The starting design was a 71-residue helical minibinder modelled against the SKP1 component POZ domain-containing protein of Aedes albopictus.

Target sequence: MSSRTITQIKLQSDDGPIFEVSQQKYKWFNTIMSMVEGPFRTTKIEVVIPVPNVNASCIEKVLEWTEYHIDDKPLDENNDSIPDIGEWDRKVLQVEKNLLMELILASDYLGNNRLLDITSRTIID

Starting binder sequence: MEEEEEKEKARAKKELKAVLAGMRSERVRKVFLRLVKFLKTVEQFMALIDLAKEYKDRRSREFFKLGKKLQ

Co-folded model of the target and the binder:
């Protein structure tokens, strides 16, 4: 059995609520991955990461979107690899412009390139 | 006339490149640069400019909230 303690990752929205992030989900968050798997990985048992300028509804949406896309391929830098905006994505992202802007901020902060791309494309349309 | 619209696109594209070059987030800049490849109308260029400016404004709100303590 591994002797390494798995760091518990939580996100805190600007309005206060705290959300647990499963290991399957945070593999999509480059900022968190560097904290738990990099050469500078944390030794802390629990890390609460504040996500500035976003409310709880944004974090809920980030986690919902990430769960649905848990098995997607990483975003390719080539144009041919830009993922399609599916019907589910369009429905989930049919929200107020303010929430879409919060999703962009959170995606950038957490390092979720696919969510950043799809929310940005949604706003421009 | 076609010349006038092309001049407007050229001005918008120049402004867009300047706004993107000033973005502090490389992740956002790279994503927005990829979106530029699909823009065809002045309206689309202006929409991306507006998005980039709104992002910058919201990012700076965090700094504004904390800046008074640091001064």
């Amino acid at each position: 059995m591994s002797s390494r303690t798995i760091t518990q990752i939580k996100l805190q929205s600007d309005d206060g609520p705290i959300f647990e992030v499963s290991q399957q989900k945070y593999k999509w968050f480059n900022t968190i991955m560097s904290m738990v798997e990099g050469p500078f990985r944390t030794t802390k048992i629990e890390v609460v990461i504040p996500v500035p300028n976003v409310n709880a509804s944004c974090i809920e949406k980030v986690l919902e979107w990430t769960e649905y896309h848990i098995d997607d391929k990483p975003l390719d830098e080539n144009n041919d690899s830009i993922p399609d905006i599916g019907e589910w994505d369009r429905k989930v992202l049919q929200v107020e412009k303010n929430l879409l802007m919060e999703l962009i901020l959170a995606s950038d902060y957490l390092g979720n390139n696919r969510l950043l791309d799809i929310t940005s494309r949604t706003i421009i349309d | 006339m076609e010349e006038e619209e092309e001049k407007e696109k050229a001005r918008a594209k120049k402004e867009l490149k300047a706004v993107l070059a000033g973005m502090r987030s490389e992740r956002v800049r790279k994503v927005f640069l990829r979106l530029v490849k699909f823009l065809k109308t002045v309206e689309q260029f202006m929409a991306l400019i507006d998005l980039a400016k709104e992002y910058k404004d919201r990012r700076s709100r965090e700094f504004f909230k904390l800046g008074k303590k640091l001064q």

Every structure and binding outcome described here came from computation, not experiment.

The binder sat on the target through its second and third helices. Along helix 2, Val28, Val31, Phe32 and Leu35 covered a target surface that included Leu116, Ser120 and Ile124. Along helix 3, Leu51, Tyr55 and Arg58 lay against target Met101, Ile104 and Leu105. The target's Asp108 drew hydrogen bonds or salt bridges from binder Ser25, Arg27, Tyr55 and Arg59.

## Round 1: position 44

Following mutation of glutamine 44 to glutamate, predicted binding was sharply reduced, and the starting design remained the working design. Gln44, on binder helix 3, had no stable target contact, and the variant could not be placed reliably. The mutation added a negative charge, but the contacts did not explain the loss.

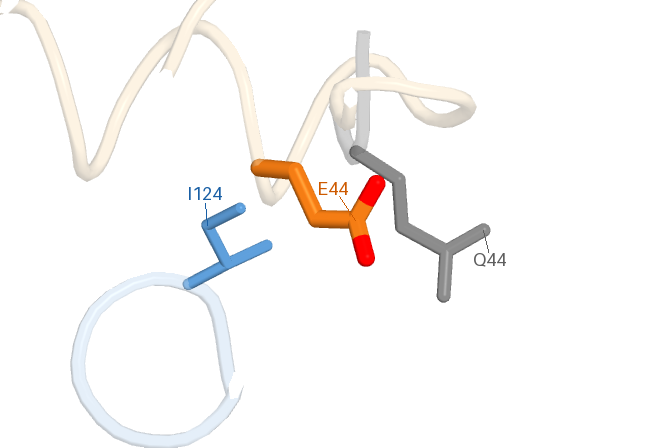
Glutamine 44 to glutamate, with the old side chain in gray, the new one in orange and target Ile124 in blue. The close-ups each come from a single predicted structure, whose polar contacts are dashed; the text counts only contacts that most of the models share.

## Round 2: positions 55 and 58

The binder was changed by mutating tyrosine 55 to phenylalanine and arginine 58 to tyrosine. Predicted binding stayed about level, and neither was kept. Tyr55 had hydrogen-bonded to target Asp108, and Arg58 to target Asn53 and Asn98. The variant sat differently, with Phe55 against target Lys97 and Met101 and Tyr58 hydrogen-bonded to target Glu102, so new contacts may have offset those lost.

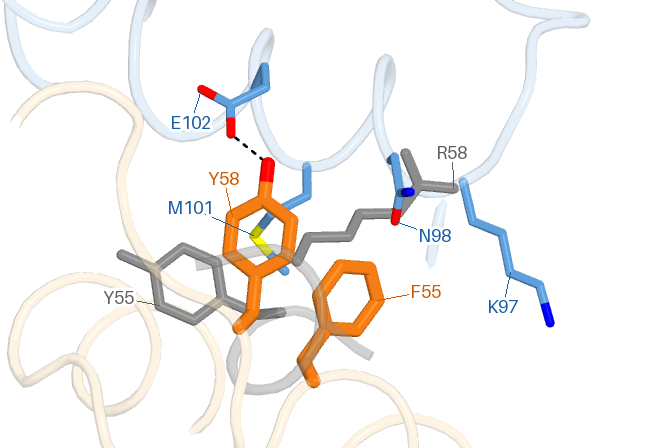
Tyrosine 55 to phenylalanine and arginine 58 to tyrosine near target Lys97, Met101 and Glu102, with the old binder overlaid on the new pose.

## Round 3: positions 30 and 58

For lysine 30 to histidine with arginine 58 to leucine, the computed effect on binding was strongly unfavorable. No dependable pose emerged. Lys30 had only grazed target Glu77, whereas Arg58 had combined hydrogen bonding with packing against target Met101 and Leu105. Losing that long, polar-tipped arginine seemed the likelier cause, though it was not tested alone.

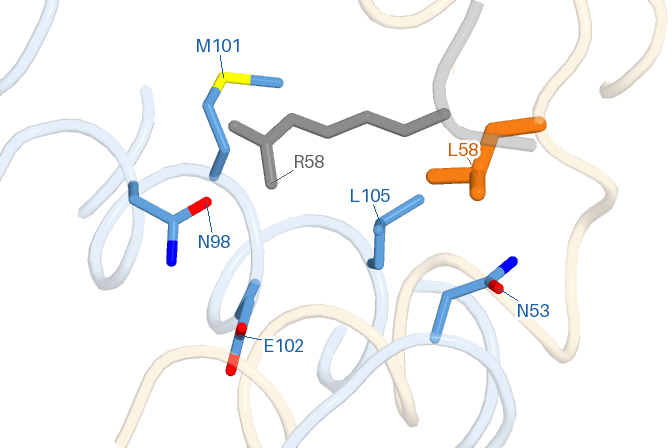
Arginine 58 to leucine, overlaid on the earlier pose near target Asn53, Asn98, Met101 and Leu105.

## Round 4: positions 28, 37 and 65

After mutation of valine 28 to alanine, lysine 37 to alanine and lysine 65 to arginine, modelled binding fell steeply. Val28 had rested against target Asp108 and Leu116, Lys65 had formed a salt bridge with target Asp14, and Lys37 had no regular partner. The smaller Ala28 may have left a gap, but there was no trustworthy complex to inspect.

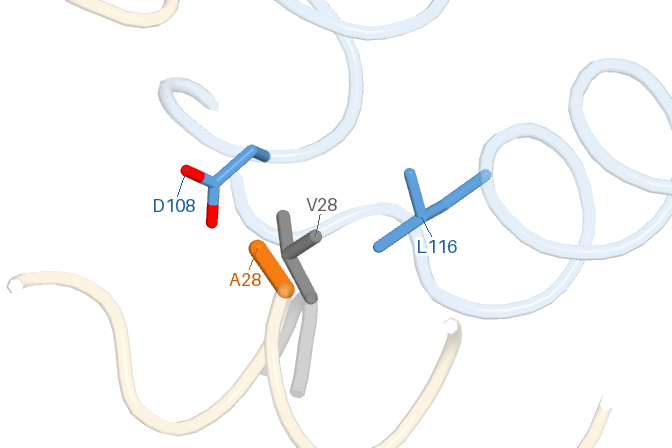
Valine 28 to alanine, overlaid on the earlier pose beside target Asp108 and Leu116.

## Round 5: position 31

Valine 31 was mutated to threonine. Predicted binding improved, and this became the working design. Val31 had touched target Leu116 and Asp117, while Thr31 kept only the Leu116 contact. Threonine has valine's branched shape with a hydroxyl replacing one methyl, which may better suit a spot between a hydrocarbon and an acid, although no new hydrogen bond appeared here.

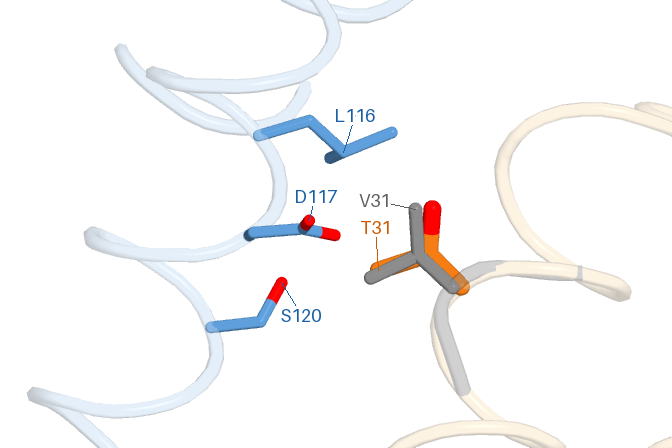
Valine 31 to threonine, with target Leu116, Asp117 and Ser120.

## Round 6: positions 39 and 48

The predicted effect of leucine 39 to isoleucine with leucine 48 to isoleucine was unfavorable. Both positions met target Ile124 much as before, 39 only marginally. Elsewhere, binder Thr31 gained a hydrogen bond to target Asp117, but binder Ala47 and Leu51 lost contact with target Ile124 and Ser120, respectively. Branching nearer the backbone may have shifted helix 3.

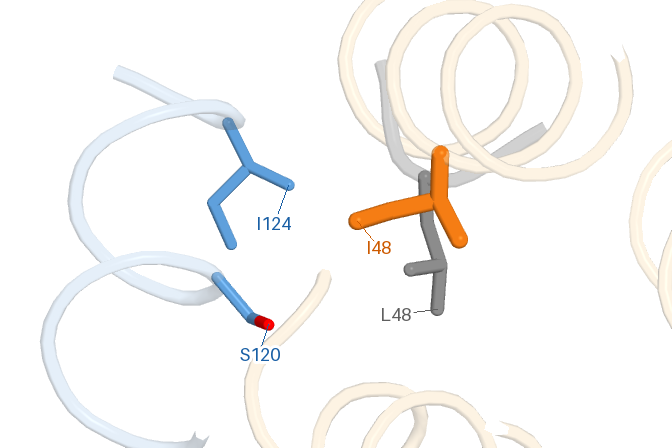
Leucine 48 to isoleucine, with target Ser120 and Ile124.

## Round 7: positions 32 and 48

Following phenylalanine 32 to valine and leucine 48 to histidine, computed binding was greatly reduced. Phe32 had lain against target Ser120 and Leu48 against target Ile124, and the variant found no convincing placement. Shrinking one hydrophobic side chain while making the other polar probably undermined the packing on this target helix.

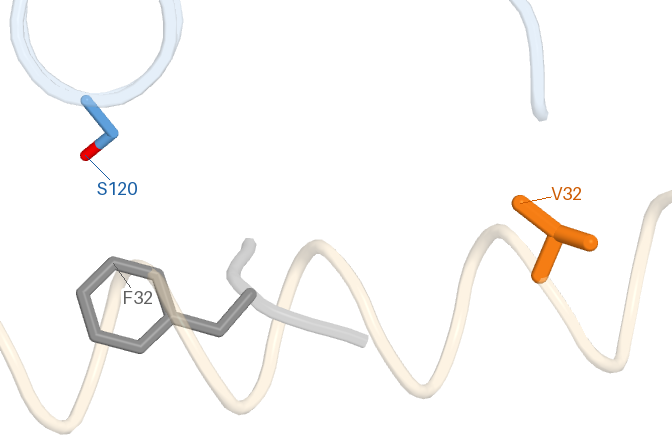
Phenylalanine 32 to valine, overlaid on the earlier pose beside target Ser120.

## Round 8: position 27

The binder was altered by mutating arginine 27 to methionine. No net effect on binding was predicted, and arginine stayed. Arg27 had made a salt bridge with target Asp108 and hydrogen bonds to that residue's backbone and to target Asn113. Met27 gave these up but lay against target Asp108, Gly111, Asn113 and Leu116, suggesting that packing by a long side chain could substitute for the polar bonds.

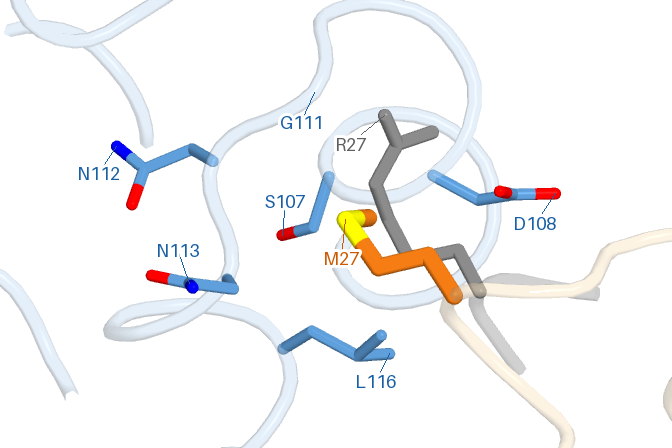
Arginine 27 to methionine, with target Asp108, Gly111, Asn113 and Leu116.

## Round 9: position 27

For arginine 27 to serine, the modelled effect on binding was highly unfavorable. Ser27 scarcely reached target Asp108, Asn113 and Leu116, and binder Ala47 came away from target Ile124. Read alongside methionine, this suggested that the position could spare its charge only if it still filled the space.

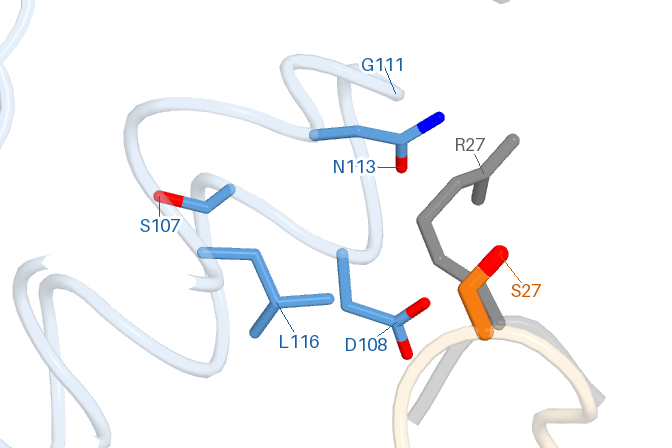
Arginine 27 to serine, with target Asp108, Asn113 and Leu116.

## Round 10: positions 48 and 59

After leucine 48 to arginine and arginine 59 to serine, predicted binding dropped heavily, leaving the pose uncertain. In the working design, Arg59 had only brushed target Leu105 and Asp108, while Leu48 had sat against target Ile124. A charge at that hydrophobic contact was a plausible cause, as was removing a positive charge near Asp108.

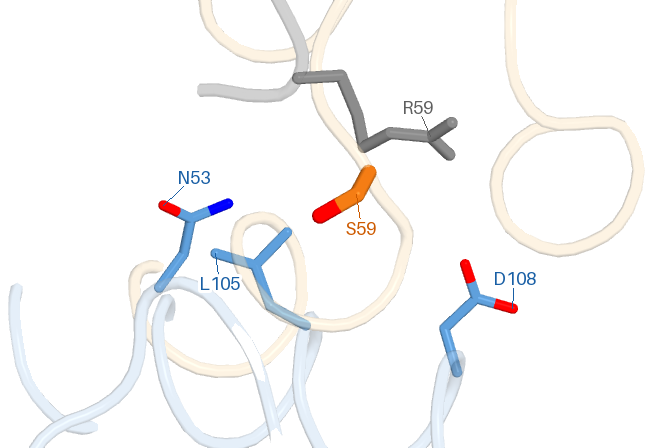
Arginine 59 to serine, overlaid on the earlier pose near target Asn53, Leu105 and Asp108.

## Round 11: positions 27 and 28

Arginine 27 was mutated to lysine and valine 28 to alanine. A severe impairment of predicted binding followed, with no reliable pose. Lysine retained the charge but lacked the guanidinium group suited to bonding with target Asp108 and Asn113, and alanine offered less surface to target Leu116. Both variants containing Ala28 fared badly, though neither isolated it.

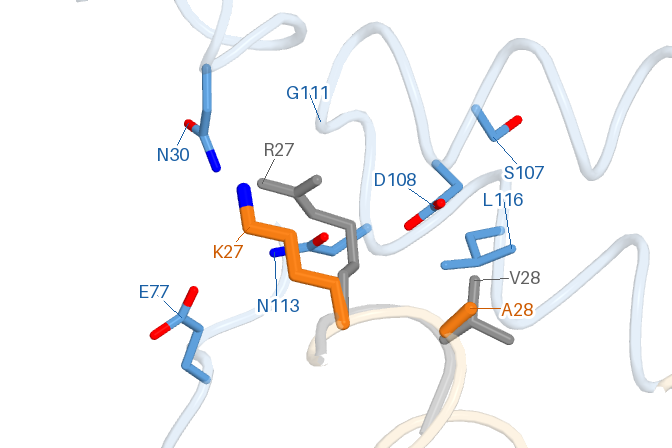
Arginine 27 to lysine and valine 28 to alanine, with target Asp108, Asn113 and Leu116.

## Round 12: positions 32 and 35

The computed effect of phenylalanine 32 to tyrosine with leucine 35 to alanine was very unfavorable. Leu35 had spanned target Ser120, Arg121 and Ile124, and Phe32 had shared the Ser120 contact. Alanine probably removed much of that packing, and the tyrosine hydroxyl may have been hard to bury, but the model was too uncertain to tell.

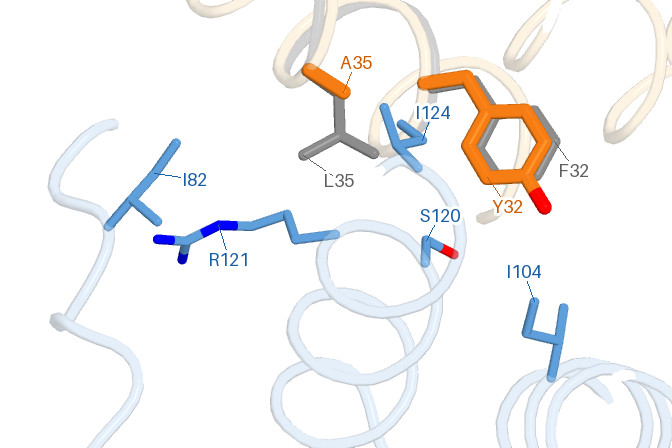
Phenylalanine 32 to tyrosine and leucine 35 to alanine, with target Ser120, Arg121 and Ile124.

## Round 13: positions 31 and 48

Following threonine 31 to glutamate and leucine 48 to methionine, expected binding was much weaker, and no clear pose formed. Thr31 had touched target Leu116, so a glutamate there may have been repelled by the neighboring Asp117. The more flexible methionine could also have fitted target Ile124 less well than leucine had.

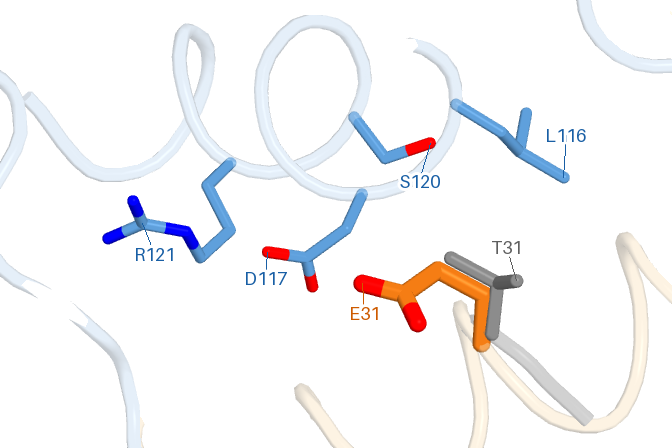
Threonine 31 to glutamate, with target Leu116, Asp117, Ser120 and Arg121.

## Round 14: positions 20, 44 and 62

The binder received three mutations: leucine 20 to isoleucine, glutamine 44 to glutamate and glutamate 62 to glutamine. Predicted binding was enhanced, and all three joined Thr31 in the working design.

Glu62 had hydrogen-bonded to target Asn53. Gln62 bonded to the backbone of target Pro52 and nestled against Pro52, Asn53, Leu105 and Tyr109. An amide can donate a hydrogen bond to a backbone carbonyl, which a carboxylate cannot. Ile20 and Glu44 made no lasting target contact, but the credit could not be divided. Elsewhere, binder Thr31 gained a hydrogen bond to target Asp117, and several packing contacts shifted. Glu44, predicted to be very harmful alone in round 1, was tolerated in this setting.

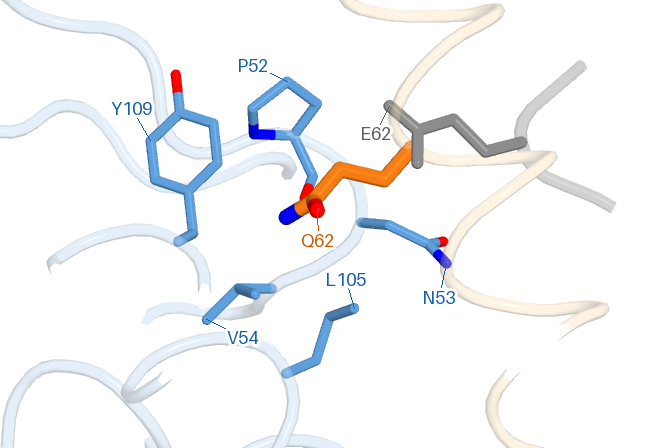
Glutamate 62 to glutamine, with target Pro52, Asn53, Leu105 and Tyr109.

## Round 15: positions 55 and 59

For tyrosine 55 to phenylalanine with arginine 59 to asparagine, the predicted effect on binding was unfavorable. Phe55 stayed against target Ile104 and Leu105 but could not hydrogen-bond to target Asp108. The short, neutral Asn59 lost arginine's salt bridge to the same acid and hardly reached Leu105. Taking both polar partners from Asp108 may have been too costly.

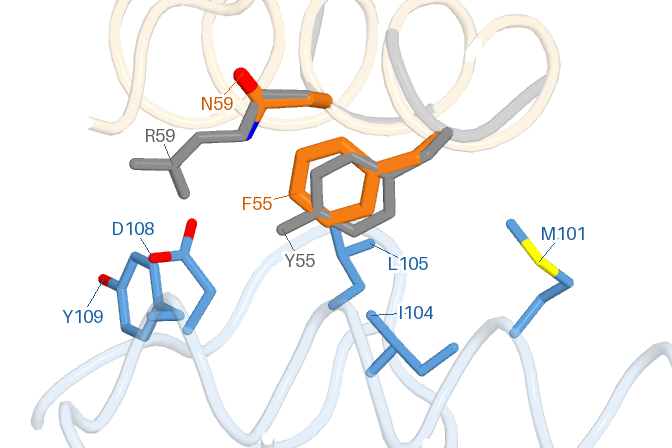
Tyrosine 55 to phenylalanine and arginine 59 to asparagine, with target Ile104, Leu105 and Asp108.

## Round 16: position 60

After serine 60 to glutamate, modelled binding was essentially unaltered, and serine was retained. Neither side chain engaged the target consistently. Some packing by binder Val28, Arg34 and Leu35 slipped without evident cost.

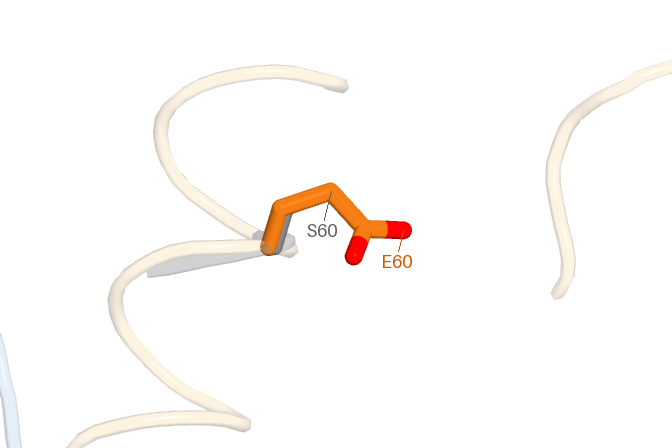
Serine 60 to glutamate, with no target residue near enough to draw.

## Round 17: positions 34 and 55

Arginine 34 was mutated to lysine and tyrosine 55 to phenylalanine. Computed binding improved, and both were carried forward. Lys34 preserved arginine's salt bridge with target Asp117 and its contacts with target Asp80 and Ile82, adding Ser81 in the same loop. Phe55 lay against target Ile104, Leu105 and Asp108, and binder Arg58 picked up Leu105. The tyrosine hydroxyl thus seemed dispensable with Arg59 present, which pointed toward Asn59 as the problem in round 15.

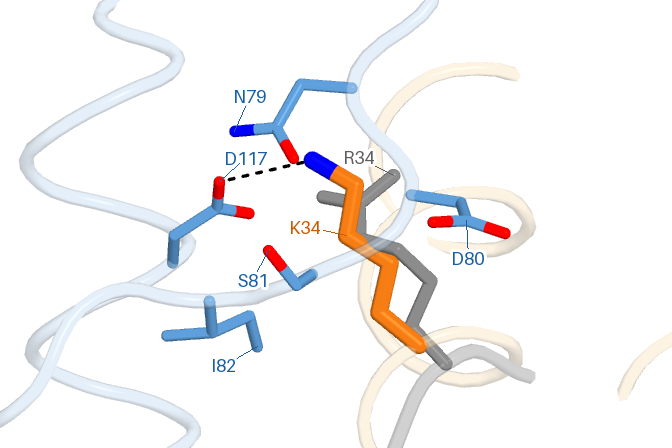
Arginine 34 to lysine, with target Asp80, Ser81, Ile82 and Asp117.

## Round 18: positions 38 and 51

The predicted effect of phenylalanine 38 to isoleucine with leucine 51 to glycine was favorable, and both entered the working design. Position 38 kept target Arg121 and exchanged target Ile82 for Ile124. Gly51 all but lost leucine's contacts with target Met101 and Ile123.

Binder Arg27 also left target Asp108 for salt bridges with target Glu77 and Asp117, and binder Lys30 hydrogen-bonded to the Glu77 backbone. Glycine usually destabilizes a helix and offers little packing, so the local contacts explained the gain poorly. The smaller residues may have let helix 2 settle toward the target's acidic loop.

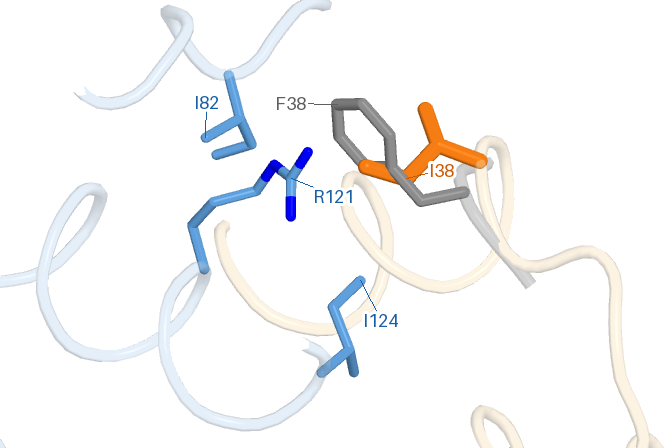
Phenylalanine 38 to isoleucine, with target Ile82, Arg121 and Ile124.

## Round 19: positions 44 and 55

Following glutamate 44 to valine and phenylalanine 55 to lysine, predicted binding was drastically reduced, and no credible pose remained. Glu44 had by then come to rest on target Ile124, and Phe55 had covered target Ile104, Leu105 and Asp108. Lysine might have paired with the acid, but probably replaced the ring poorly over the two hydrophobic residues. Val44 could also have contributed.

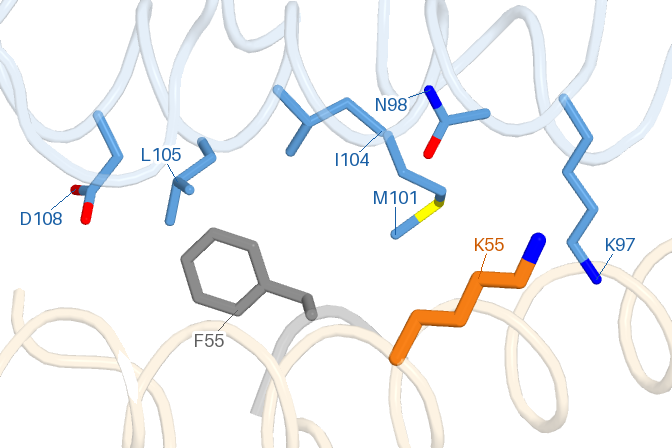
Phenylalanine 55 to lysine, overlaid on the earlier pose near target Ile104, Leu105 and Asp108.

## The resulting design and the target's preferences

The best design came from round 18, with a confidently modelled interface and far better predicted binding than the start. It carried Ile20, Thr31, Lys34, Ile38, Glu44, Gly51, Phe55 and Gln62.

Final binder sequence: MEEEEEKEKARAKKELKAVIAGMRSERVRKTFLKLVKILKTVEEFMALIDGAKEFKDRRSRQFFKLGKKLQ

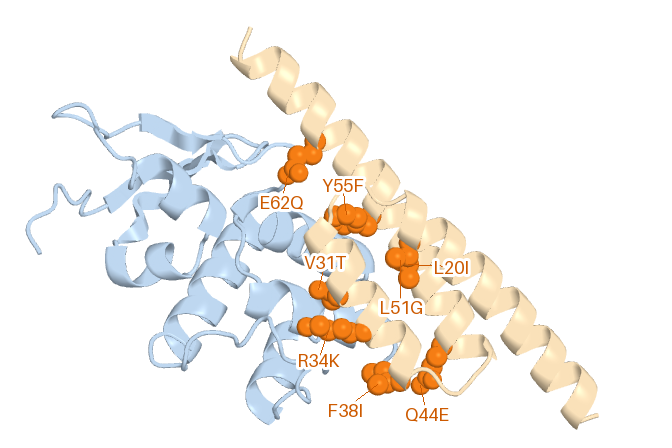
The whole final complex, with the target in pale blue, the binder in pale orange and side chains that differ from the start as orange spheres.

The predictions favored hydrophobic cover for the target's helices. That meant an aromatic ring at binder position 55 over target Ile104 and Leu105, and binder Val28 against target Leu116. Binder Phe32, Leu35, Ile38 and Leu48 covered the target stretch from Ser120 to Ile124.

Around this center, they favored matched polar groups. Binder Ser25 and Arg59 served target Asp108, and the small hydroxyl-bearing Thr31 served target Asp117. Basic side chains at binder positions 27, 30, 34 and 37 faced the target's acidic loop from Glu77 to Asp80. Further along helix 3, binder Arg58, Gln62 and Lys65 engaged the target's Pro52 and Asn53 loop, with Arg58 also reaching target Asn98 and Lys65 target Asp14.

The predictions argued most directly against a short side chain at binder position 27. Judging from combined mutations, and so less certainly, they also disfavored shrinking 28, 32, 35 or 59, an acid at 31, leucine at 58, lysine at 55, and every tested replacement of Leu48. More bulk was not always preferred, since Ile38 and Gly51 together outperformed larger residues in the model.